# Design review: an antibody Fv against an ArsR-type helix-turn-helix protein

## The starting interface

The starting design was an antibody Fv set against a helical face and adjoining loops of an HTH arsR-type domain-containing protein from Lactobacillaceae. All structures and binding changes described here came from computer modelling, and none was measured.

Target sequence: MSNSEMEPKQKAALDEFINDLDILNALADKHRQQIIILLGARLKQGMTVGDLTAQLDISQPAVSHHLKILRGVHIVDSLKNGLENNYFLTLDDTLERLERIVKLIRESNA

Starting design: VH: EVQLQQSGAELVKPGASVKLSCTSSGFTYTFSYSQWVKQRPEEGLEWIGRINYDFGGVKYDPKFQGKATITVDTSSNTAYLQLNSLTSEDTALYYCTRSSLASPRGMDYWGQGTLVTVSA VL: DIQMTQSPASLSASVGETVTITCRASGNIKNFISWFQQKQGKSPQLLVYSDGNLRDGVPSRFSGSGSGTQYSLKINSLQPEDFGTYYCQHYYKPRSTFGGGTKLEIK

Structure prediction before any mutation:
Amino acid sequence: MSNSEMEPKQKAALDEFINDLDILNALADKHRQQIIILLGARLKQGMTVGDLTAQLDISQPAVSHHLKILRGVHIVDSLKNGLENNYFLTLDDTLERLERIVKLIRESNA
Amino acid sequence: EVQLQQSGAELVKPGASVKLSCTSSGFTYTFSYSQWVKQRPEEGLEWIGRINYDFGGVKYDPKFQGKATITVDTSSNTAYLQLNSLTSEDTALYYCTRSSLASPRGMDYWGQGTLVTVSA
Amino acid sequence: DIQMTQSPASLSASVGETVTITCRASGNIKNFISWFQQKQGKSPQLLVYSDGNLRDGVPSRFSGSGSGTQYSLKINSLQPEDFGTYYCQHYYKPRSTFGGGTKLEIK
Repeated sequence: MSNSEMEPKQKAALDEFINDLDILNALADKHRQQIIILLGARLKQGMTVGDLTAQLDISQPAVSHHLKILRGVHIVDSLKNGLENNYFLTLDDTLERLERIVKLIRESNA
Repeated sequence: EVQLQQSGAELVKPGASVKLSCTSSGFTYTFSYSQWVKQRPEEGLEWIGRINYDFGGVKYDPKFQGKATITVDTSSNTAYLQLNSLTSEDTALYYCTRSSLASPRGMDYWGQGTLVTVSA
Repeated sequence: DIQMTQSPASLSASVGETVTITCRASGNIKNFISWFQQKQGKSPQLLVYSDGNLRDGVPSRFSGSGSGTQYSLKINSLQPEDFGTYYCQHYYKPRSTFGGGTKLEIK
């Protein structure tokens, strides 16, 4: 049956939440949170996979896996610097989407 | 504000063990390293080792493997340094440290030090 | 593991002078280096951390520089409170080490 009985603001909030589940999943892992903190401490310089691995207690393949997830949701990006990729935070779009979720939820309760 | 409070001075006999504590307060983040530093009288700083406060991963300087054991109790925000088979070479001041968000593996915060004296 | 060779071991200088303390790492530490000041009878205090960043509250007369294996702490226009012992420390690899220290004494 249709969702016509749900209030429009509630439906908009739920739709935005569903559309951003990959962002929420990417942020929920403690190792990915530590990667974000490390990159946040080096915003201008960035870090390679090797640099991140040297700072963490997990394997380089695990760090690469986490970076792939973070890149997939545009929380990080990379630029080639010589033979290595240099990773850095790219949070602007992600932050706007999270703010939109909060705004829609607040408006649905007004 | 972050503060590190270390346990009191220890006077111990050769061959004994001692367990030092370092309680931190004012931390609002989950990613942090706790590290221990030795300083003998009139001498420089020696890095003993560190533990990842959240995951428990430990690394020691090779000179301290078998001598030192670093642990944490996250429920009480307390790090511990146990020293085994004490000798006169272990007479020193022992500092604990913790990192900050600005320097995630740094030594931003230092305790006041705990003096361990090993005397026959 | 990476070793830090700090020089000089001791240094005499007058108030108002500029001094430089150096640390050489046995391998690339990618600017993951900190500098500490220790005054007699006190805990060490962080001055400069990675990439030459000054800790909040540290006077701007302190500066850290370097890359690769060569790093320096520069203190411009020495003040009476700057005398004490200085240490470098790398934290690039899973294990960390300190330099041997530099005792800065008033001439």

Heavy- and light-chain residues carry the prefixes H: and L:, and target residues have none. Numbering is sequential along each chain and follows no antibody scheme.

The heavy chain covered the helix running from Lys30 to Ala41. H:Phe31 lay against Gln34 and Ile37, H:Phe55 against Lys30, His31 and Gln34, H:Leu101 against Ile37, and H:Pro104 against Ile37, Leu38 and Ala41. Further along, H:Tyr33 and H:Arg105 hydrogen-bonded to the backbones of Gln55 and Ala54, respectively, and H:Arg50 paired with Asp57.

The light chain supplied two more salt bridges, L:Asp51 to Arg42 and L:Lys30 to the target's Asp51. L:Phe32 rested on Arg42, Met47 and Gln55, while L:Tyr91 and L:Tyr92 hydrogen-bonded to Gln55 through their backbones.

## The Ile37 helix and the Arg42 loop

H:Phe31Arg/L:Phe32Ile/L:Asp51Pro was expected to reduce affinity sharply. The mutant had no reliable docked arrangement, so only the old contacts could be examined. It removed aromatic rings from beside Ile37 and Arg42, along with the carboxylate that engaged Arg42 and Gln45. Any of these losses could have mattered.

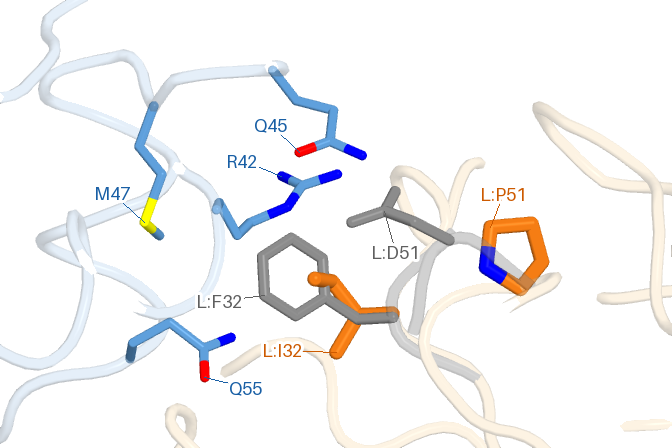
L:Phe32Ile and L:Asp51Pro are overlaid on the parent's pose near Arg42, Gln45, Met47 and Gln55, with old side chains gray, new ones orange and target residues blue. In every panel, a dashed line is a polar contact in that particular model; some don't hold up in repeat predictions, and the text doesn't count them.

The mutant H:Tyr33Pro/H:Phe55Leu/H:Lys59Arg/H:Leu101Ser underperformed the parent sequence in silico. Its placement was also uncertain. Proline could not reproduce the tyrosine's hydrogen bond to Gln55, leucine offered less surface to Lys30 and His31, and serine was a poor match for hydrophobic Ile37. H:Lys59, which had only grazed Asp57, was replaced by a residue of the same charge.

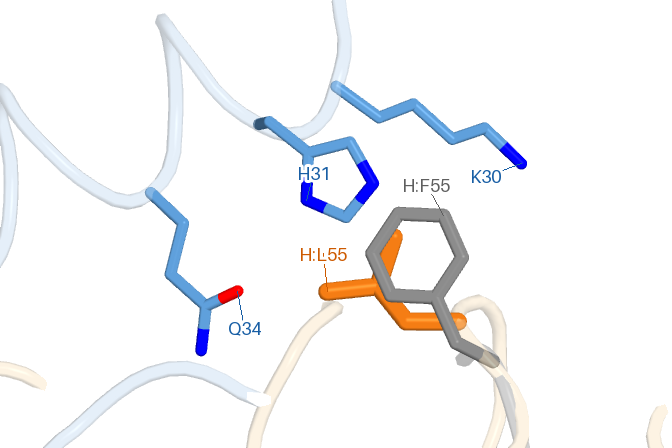
H:Phe55Leu is shown beside Lys30, His31 and Gln34.

A large drop in affinity was predicted for H:Phe31Asn/H:Asp54Glu/L:Phe32Leu/L:Lys93Gln. The model did not settle on a binding mode. H:Asp54 and L:Lys93 had been marginal neighbours of Gln34 and Ala54, so the two lost phenylalanines, both packed against the target, were the likelier causes.

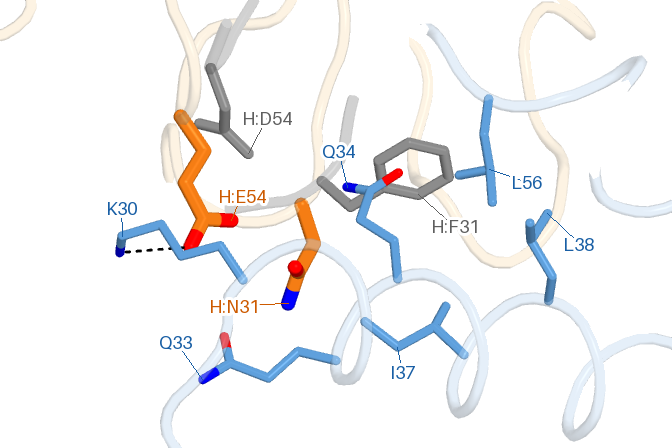
H:Phe31Asn and H:Asp54Glu appear with Lys30, Gln33, Gln34, Ile37, Leu38 and Leu56.

H:Phe31Tyr/H:Leu101Tyr/L:Tyr92Phe fell far behind the parent sequence in silico. No dependable complex emerged. L:Tyr92Phe deleted the hydroxyl that presumably made the hydrogen bond to the target's Asp51, and a tyrosine replacing H:Leu101 may have crowded Ile37. The effect of the added hydroxyl at H:31 could not be separated from these changes.

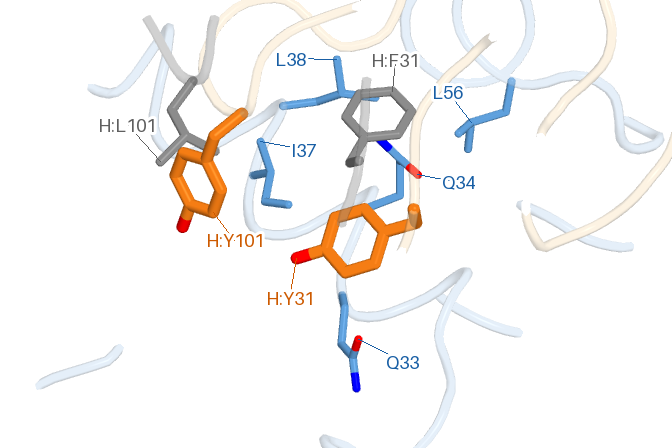
H:Phe31Tyr and H:Leu101Tyr are drawn with Gln33, Gln34, Ile37, Leu38 and Leu56.

On its own, L:Asp51Val was expected to reduce affinity greatly. The aspartate had formed a salt bridge with Arg42 and a hydrogen bond with Gln45. Valine could make neither, and the mutant could not be placed with confidence. This single mutation suggested that the Arg42 loop needed a polar, probably acidic, partner.

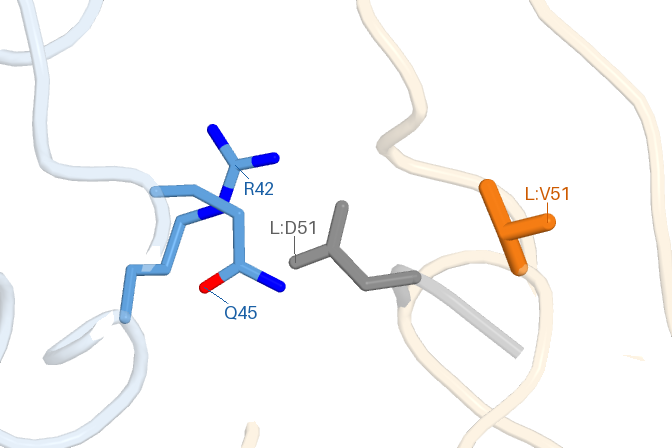
L:Asp51Val is superimposed on the parent's pose next to Arg42 and Gln45.

H:Asn52Ser/H:Arg105Ser/L:Lys30Tyr also underperformed by a wide margin in silico. Its orientation on the target was unresolved. H:Asn52 had made little contact, but shortening H:Arg105 probably withdrew its reach to Ala54 and Gln55, and tyrosine lacked the charge with which L:Lys30 had paired with the target's Asp51.

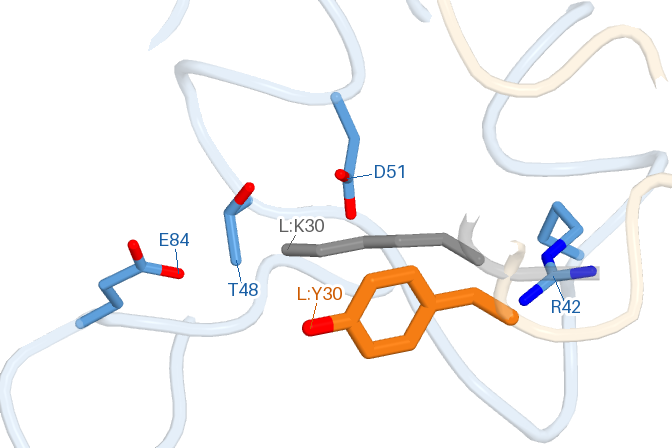
L:Lys30Tyr is shown among Arg42, Thr48, Asp51 and Glu84 of the target.

## The CDR3 loops and the Asp57 edge

L:Arg95Pro was expected to enhance affinity, and it became the parent sequence. Neither residue kept a steady contact with the target, yet the interface shifted elsewhere. H:Phe31 gained packing on Gln33, and H:Arg105 gained a hydrogen bond to Gln34 and packing on Leu38, while H:Tyr33 lost its bond to Gln55. Proline restricts the backbone, so it may have acted indirectly by shaping CDR-L3 where the two chains meet.

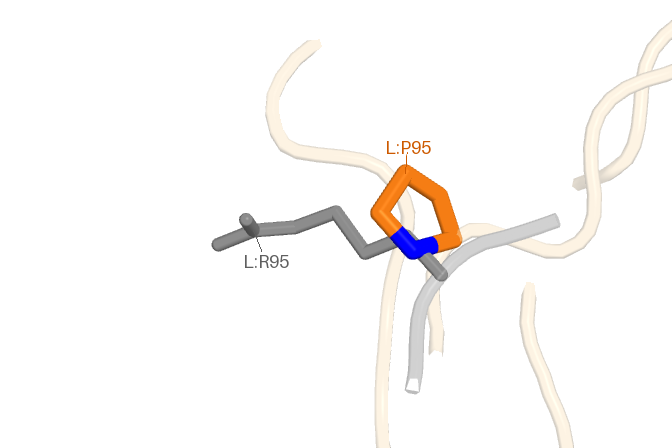
L:Arg95Pro is shown with no target residue near enough to draw.

With H:Gly57Ser, predicted affinity was essentially unchanged. The serine hydrogen-bonded to Asp57, which glycine had only brushed. An exposed hydrogen bond competes with water, which may explain the lack of gain. The parent sequence was kept.

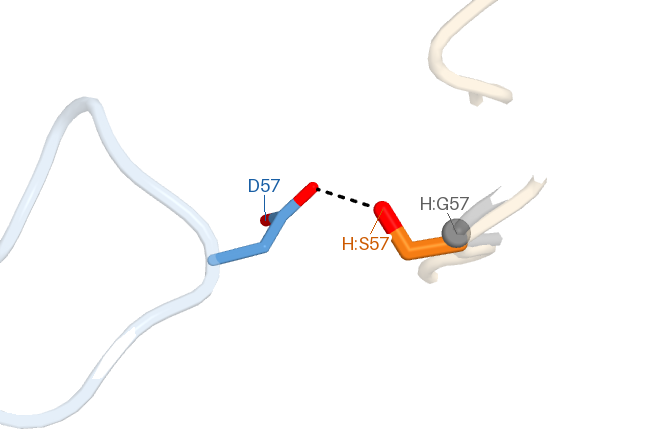
H:Gly57Ser is drawn beside the target's Asp57.

H:Phe55His strongly underperformed the parent sequence in silico. Phenylalanine had packed against Lys30 and His31, whereas histidine made only glancing contact with His31 and Asp57. H:Arg105 also lost its bond to Gln34. In this background, the more polar ring apparently gave up contacts without supplying replacements.

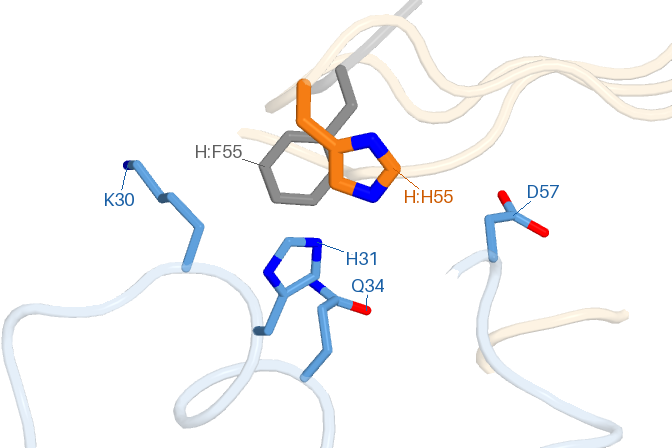
H:Phe55His appears with Lys30, His31, Gln34 and Asp57.

H:Phe55Ser/H:Gly57Ser/H:Pro104Leu/L:Tyr91Asn outperformed the parent sequence in silico, and all four mutations were carried forward. H:Ser55 gave up the packing on Lys30 and His31, so a ring there was not indispensable, and H:Ser57 lay against Asp57. H:Leu104 covered Ala41 and Arg42, where proline had covered Ile37, Leu38 and Ala41. L:Asn91 kept the bond to Gln55, which ran through the binder's backbone and needed no tyrosine ring.

Nearby, H:Leu101 spread onto Gln34 and Leu38, and H:Arg105 traded its Gln34 and Leu38 contacts for a hydrogen bond to Gln55. L:Phe32 lost touch with Met47. The reseating of CDR-H3 may have offset the loss of H:Phe55, although no single mutation could be credited.

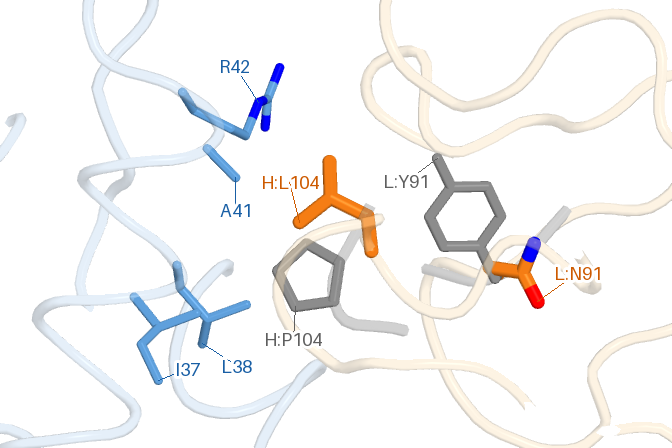
H:Pro104Leu and L:Tyr91Asn are shown with Ile37, Leu38, Ala41 and Arg42.

## Around Gln55, Gln33 and Gln34

H:Tyr33Arg/L:Phe32Leu/L:Asn91Asp was expected to reduce affinity. H:Arg33 reached the backbone of Gln55, L:Asp91 kept its backbone bond, and new hydrogen bonds formed from H:Asn52 to Asp57 and from H:Asp54 to Gln34. H:Leu104 also picked up Leu38. However, L:Leu32 touched only Arg42, leaving Gln55 without the ring's cover, and H:Arg105 lost its bonds to that glutamine. These losses around Gln55 seemed to outweigh the additions.

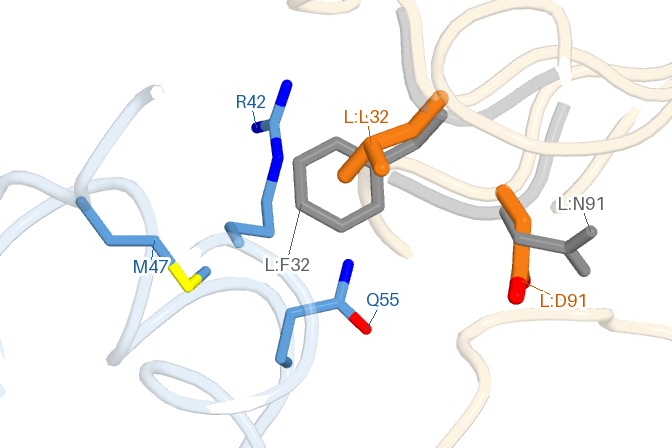
L:Phe32Leu and L:Asn91Asp are drawn with Arg42, Met47 and Gln55.

The model expected H:Phe31Leu/H:Asn52Lys/H:Leu104Ile to reduce affinity substantially. H:Phe31 had by then been lying across Lys30, Gln33, Gln34 and Ile37, and leucine only skimmed the last three. H:Lys52 added a hydrogen bond to Gln34, H:Ile104 shifted from Arg42 to Leu38 while keeping Ala41, and H:Arg105 lost its bond to the Gln55 backbone. One plausible reading was that hydrophobicity alone could not replace a broad ring at H:31.

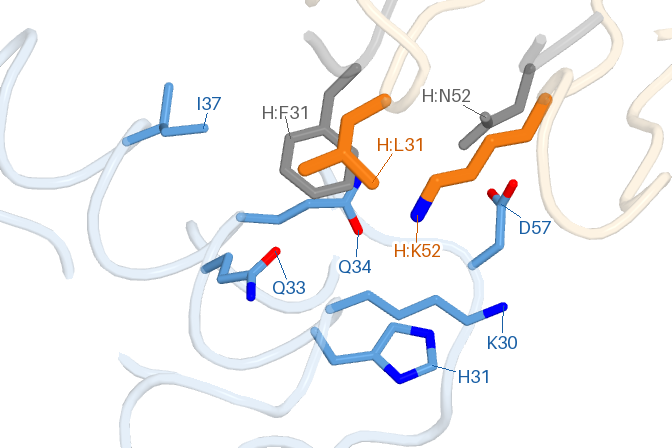
H:Phe31Leu and H:Asn52Lys appear beside Lys30, His31, Gln33, Gln34, Ile37 and Asp57.

H:Phe31Tyr/H:Asn52Ser/H:Ser103Arg outperformed in silico and was adopted as the parent sequence. Tyrosine no longer packed on Lys30, but it kept Gln33, Gln34 and Ile37 and added a hydrogen bond to Gln33. Neither H:Ser52 nor H:Arg103 held a steady target contact. H:Lys59 formed a salt bridge with Asp57, as H:Ser57 lost its packing there.

A ring with a polar tip suited this mix of glutamines and isoleucine, though its contribution was not isolated. H:Phe31Tyr and H:Asn52Ser had each appeared in an earlier, poorer mutant, a reminder that a combination's result need not describe its parts.

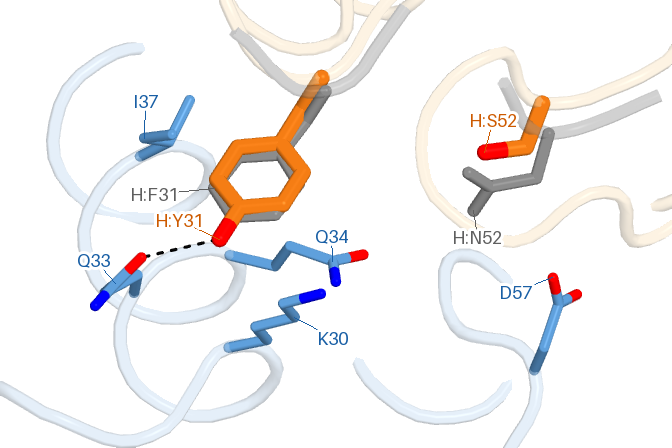
H:Phe31Tyr and H:Asn52Ser are shown with Lys30, Gln33, Gln34, Ile37 and Asp57.

For H:Tyr31Asp/H:Leu101Met/L:Phe32Leu, the prediction was a steep reduction in affinity. H:Asp31 hydrogen-bonded to Gln34 but abandoned Gln33 and Ile37. H:Met101 kept Gln34 and Leu38 but exchanged Ile37 for Leu56, so neither position packed on Ile37 any longer. L:Leu32 again missed Gln55, and H:Arg105 lost a bond to it. H:Arg50 replaced H:Lys59 as the partner of Asp57, and L:Asp51 slipped off Gln45. Uncovering Ile37 and Gln55 together was a likely cause.

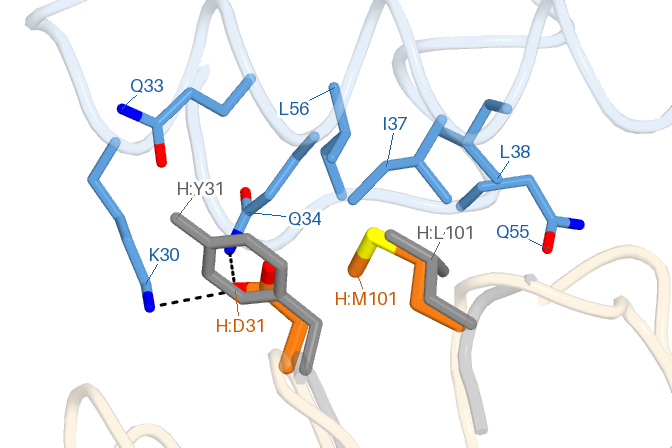
H:Leu101Met and H:Tyr31Asp are drawn with Lys30, Gln33, Gln34, Ile37, Leu38, Gln55 and Leu56.

H:Lys59Gly/H:Ala102Ser/L:Lys30Leu/L:Asp51Glu badly underperformed the parent sequence in silico. No trustworthy binding geometry was found. The mutant removed the lysines paired with the target's Asp57 and Asp51, and lengthened the acid facing Arg42, putting three salt bridges at risk. H:Ala102 had only lightly contacted Ile37 and Ala41.

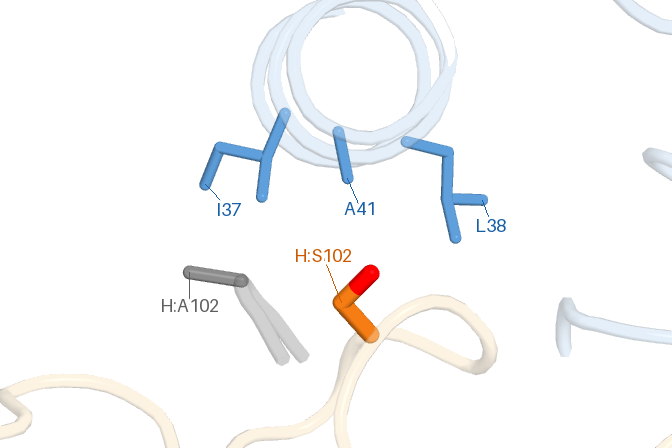
H:Ala102Ser is overlaid on the parent's pose near Ile37, Leu38 and Ala41.

## The assembled interface

The best design overall carried H:Phe31Tyr/H:Asn52Ser/H:Phe55Ser/H:Gly57Ser/H:Ser103Arg/H:Pro104Leu/L:Tyr91Asn/L:Arg95Pro. It far outperformed the starting design in silico, and its interface was modelled with confidence.

Final design: VH: EVQLQQSGAELVKPGASVKLSCTSSGFTYTYSYSQWVKQRPEEGLEWIGRISYDSGSVKYDPKFQGKATITVDTSSNTAYLQLNSLTSEDTALYYCTRSSLARLRGMDYWGQGTLVTVSA VL: DIQMTQSPASLSASVGETVTITCRASGNIKNFISWFQQKQGKSPQLLVYSDGNLRDGVPSRFSGSGSGTQYSLKINSLQPEDFGTYYCQHNYKPPSTFGGGTKLEIK

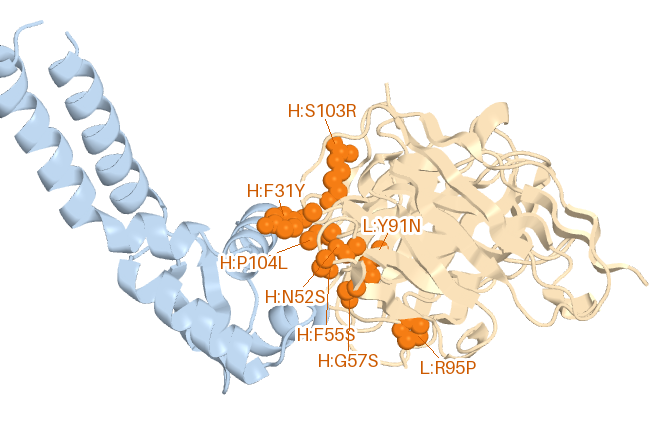
The whole final complex is shown with the target pale blue, the binder pale orange and the side chains that differ from the start as orange spheres.

## What the target wants from a binder

Along the helix, the predictions favored an aromatic ring at H:31 over Gln33, Gln34 and Ile37, with tyrosine able to bond to Gln33. Leucines at H:101 and H:104 continued that cover across Leu38, Ala41 and Arg42. Around Gln55, they favored the ring of L:Phe32, the long hydrogen-bonding side chain of H:Arg105, and backbone bonds from L:91 and L:92, with L:Tyr92 also engaging the target's Asp51 and Ala54.

At the charged sites, the preferred design placed L:Asp51 against Arg42, L:Lys30 against the target's Asp51, and H:Lys59, supported by H:Ser57, against Asp57. Away from the target, the model favored proline at L:95.

The predictions argued against neutralizing L:Asp51, shrinking the rings at H:31 or L:32, and giving up cover on Ile37 or Gln55 for scattered hydrogen bonds. Histidine at H:55 was also disfavored, although serine was accepted there alongside other mutations. Only the preferences at L:51, H:55 and L:95 had support from single mutations, and the rest were inferred from combinations.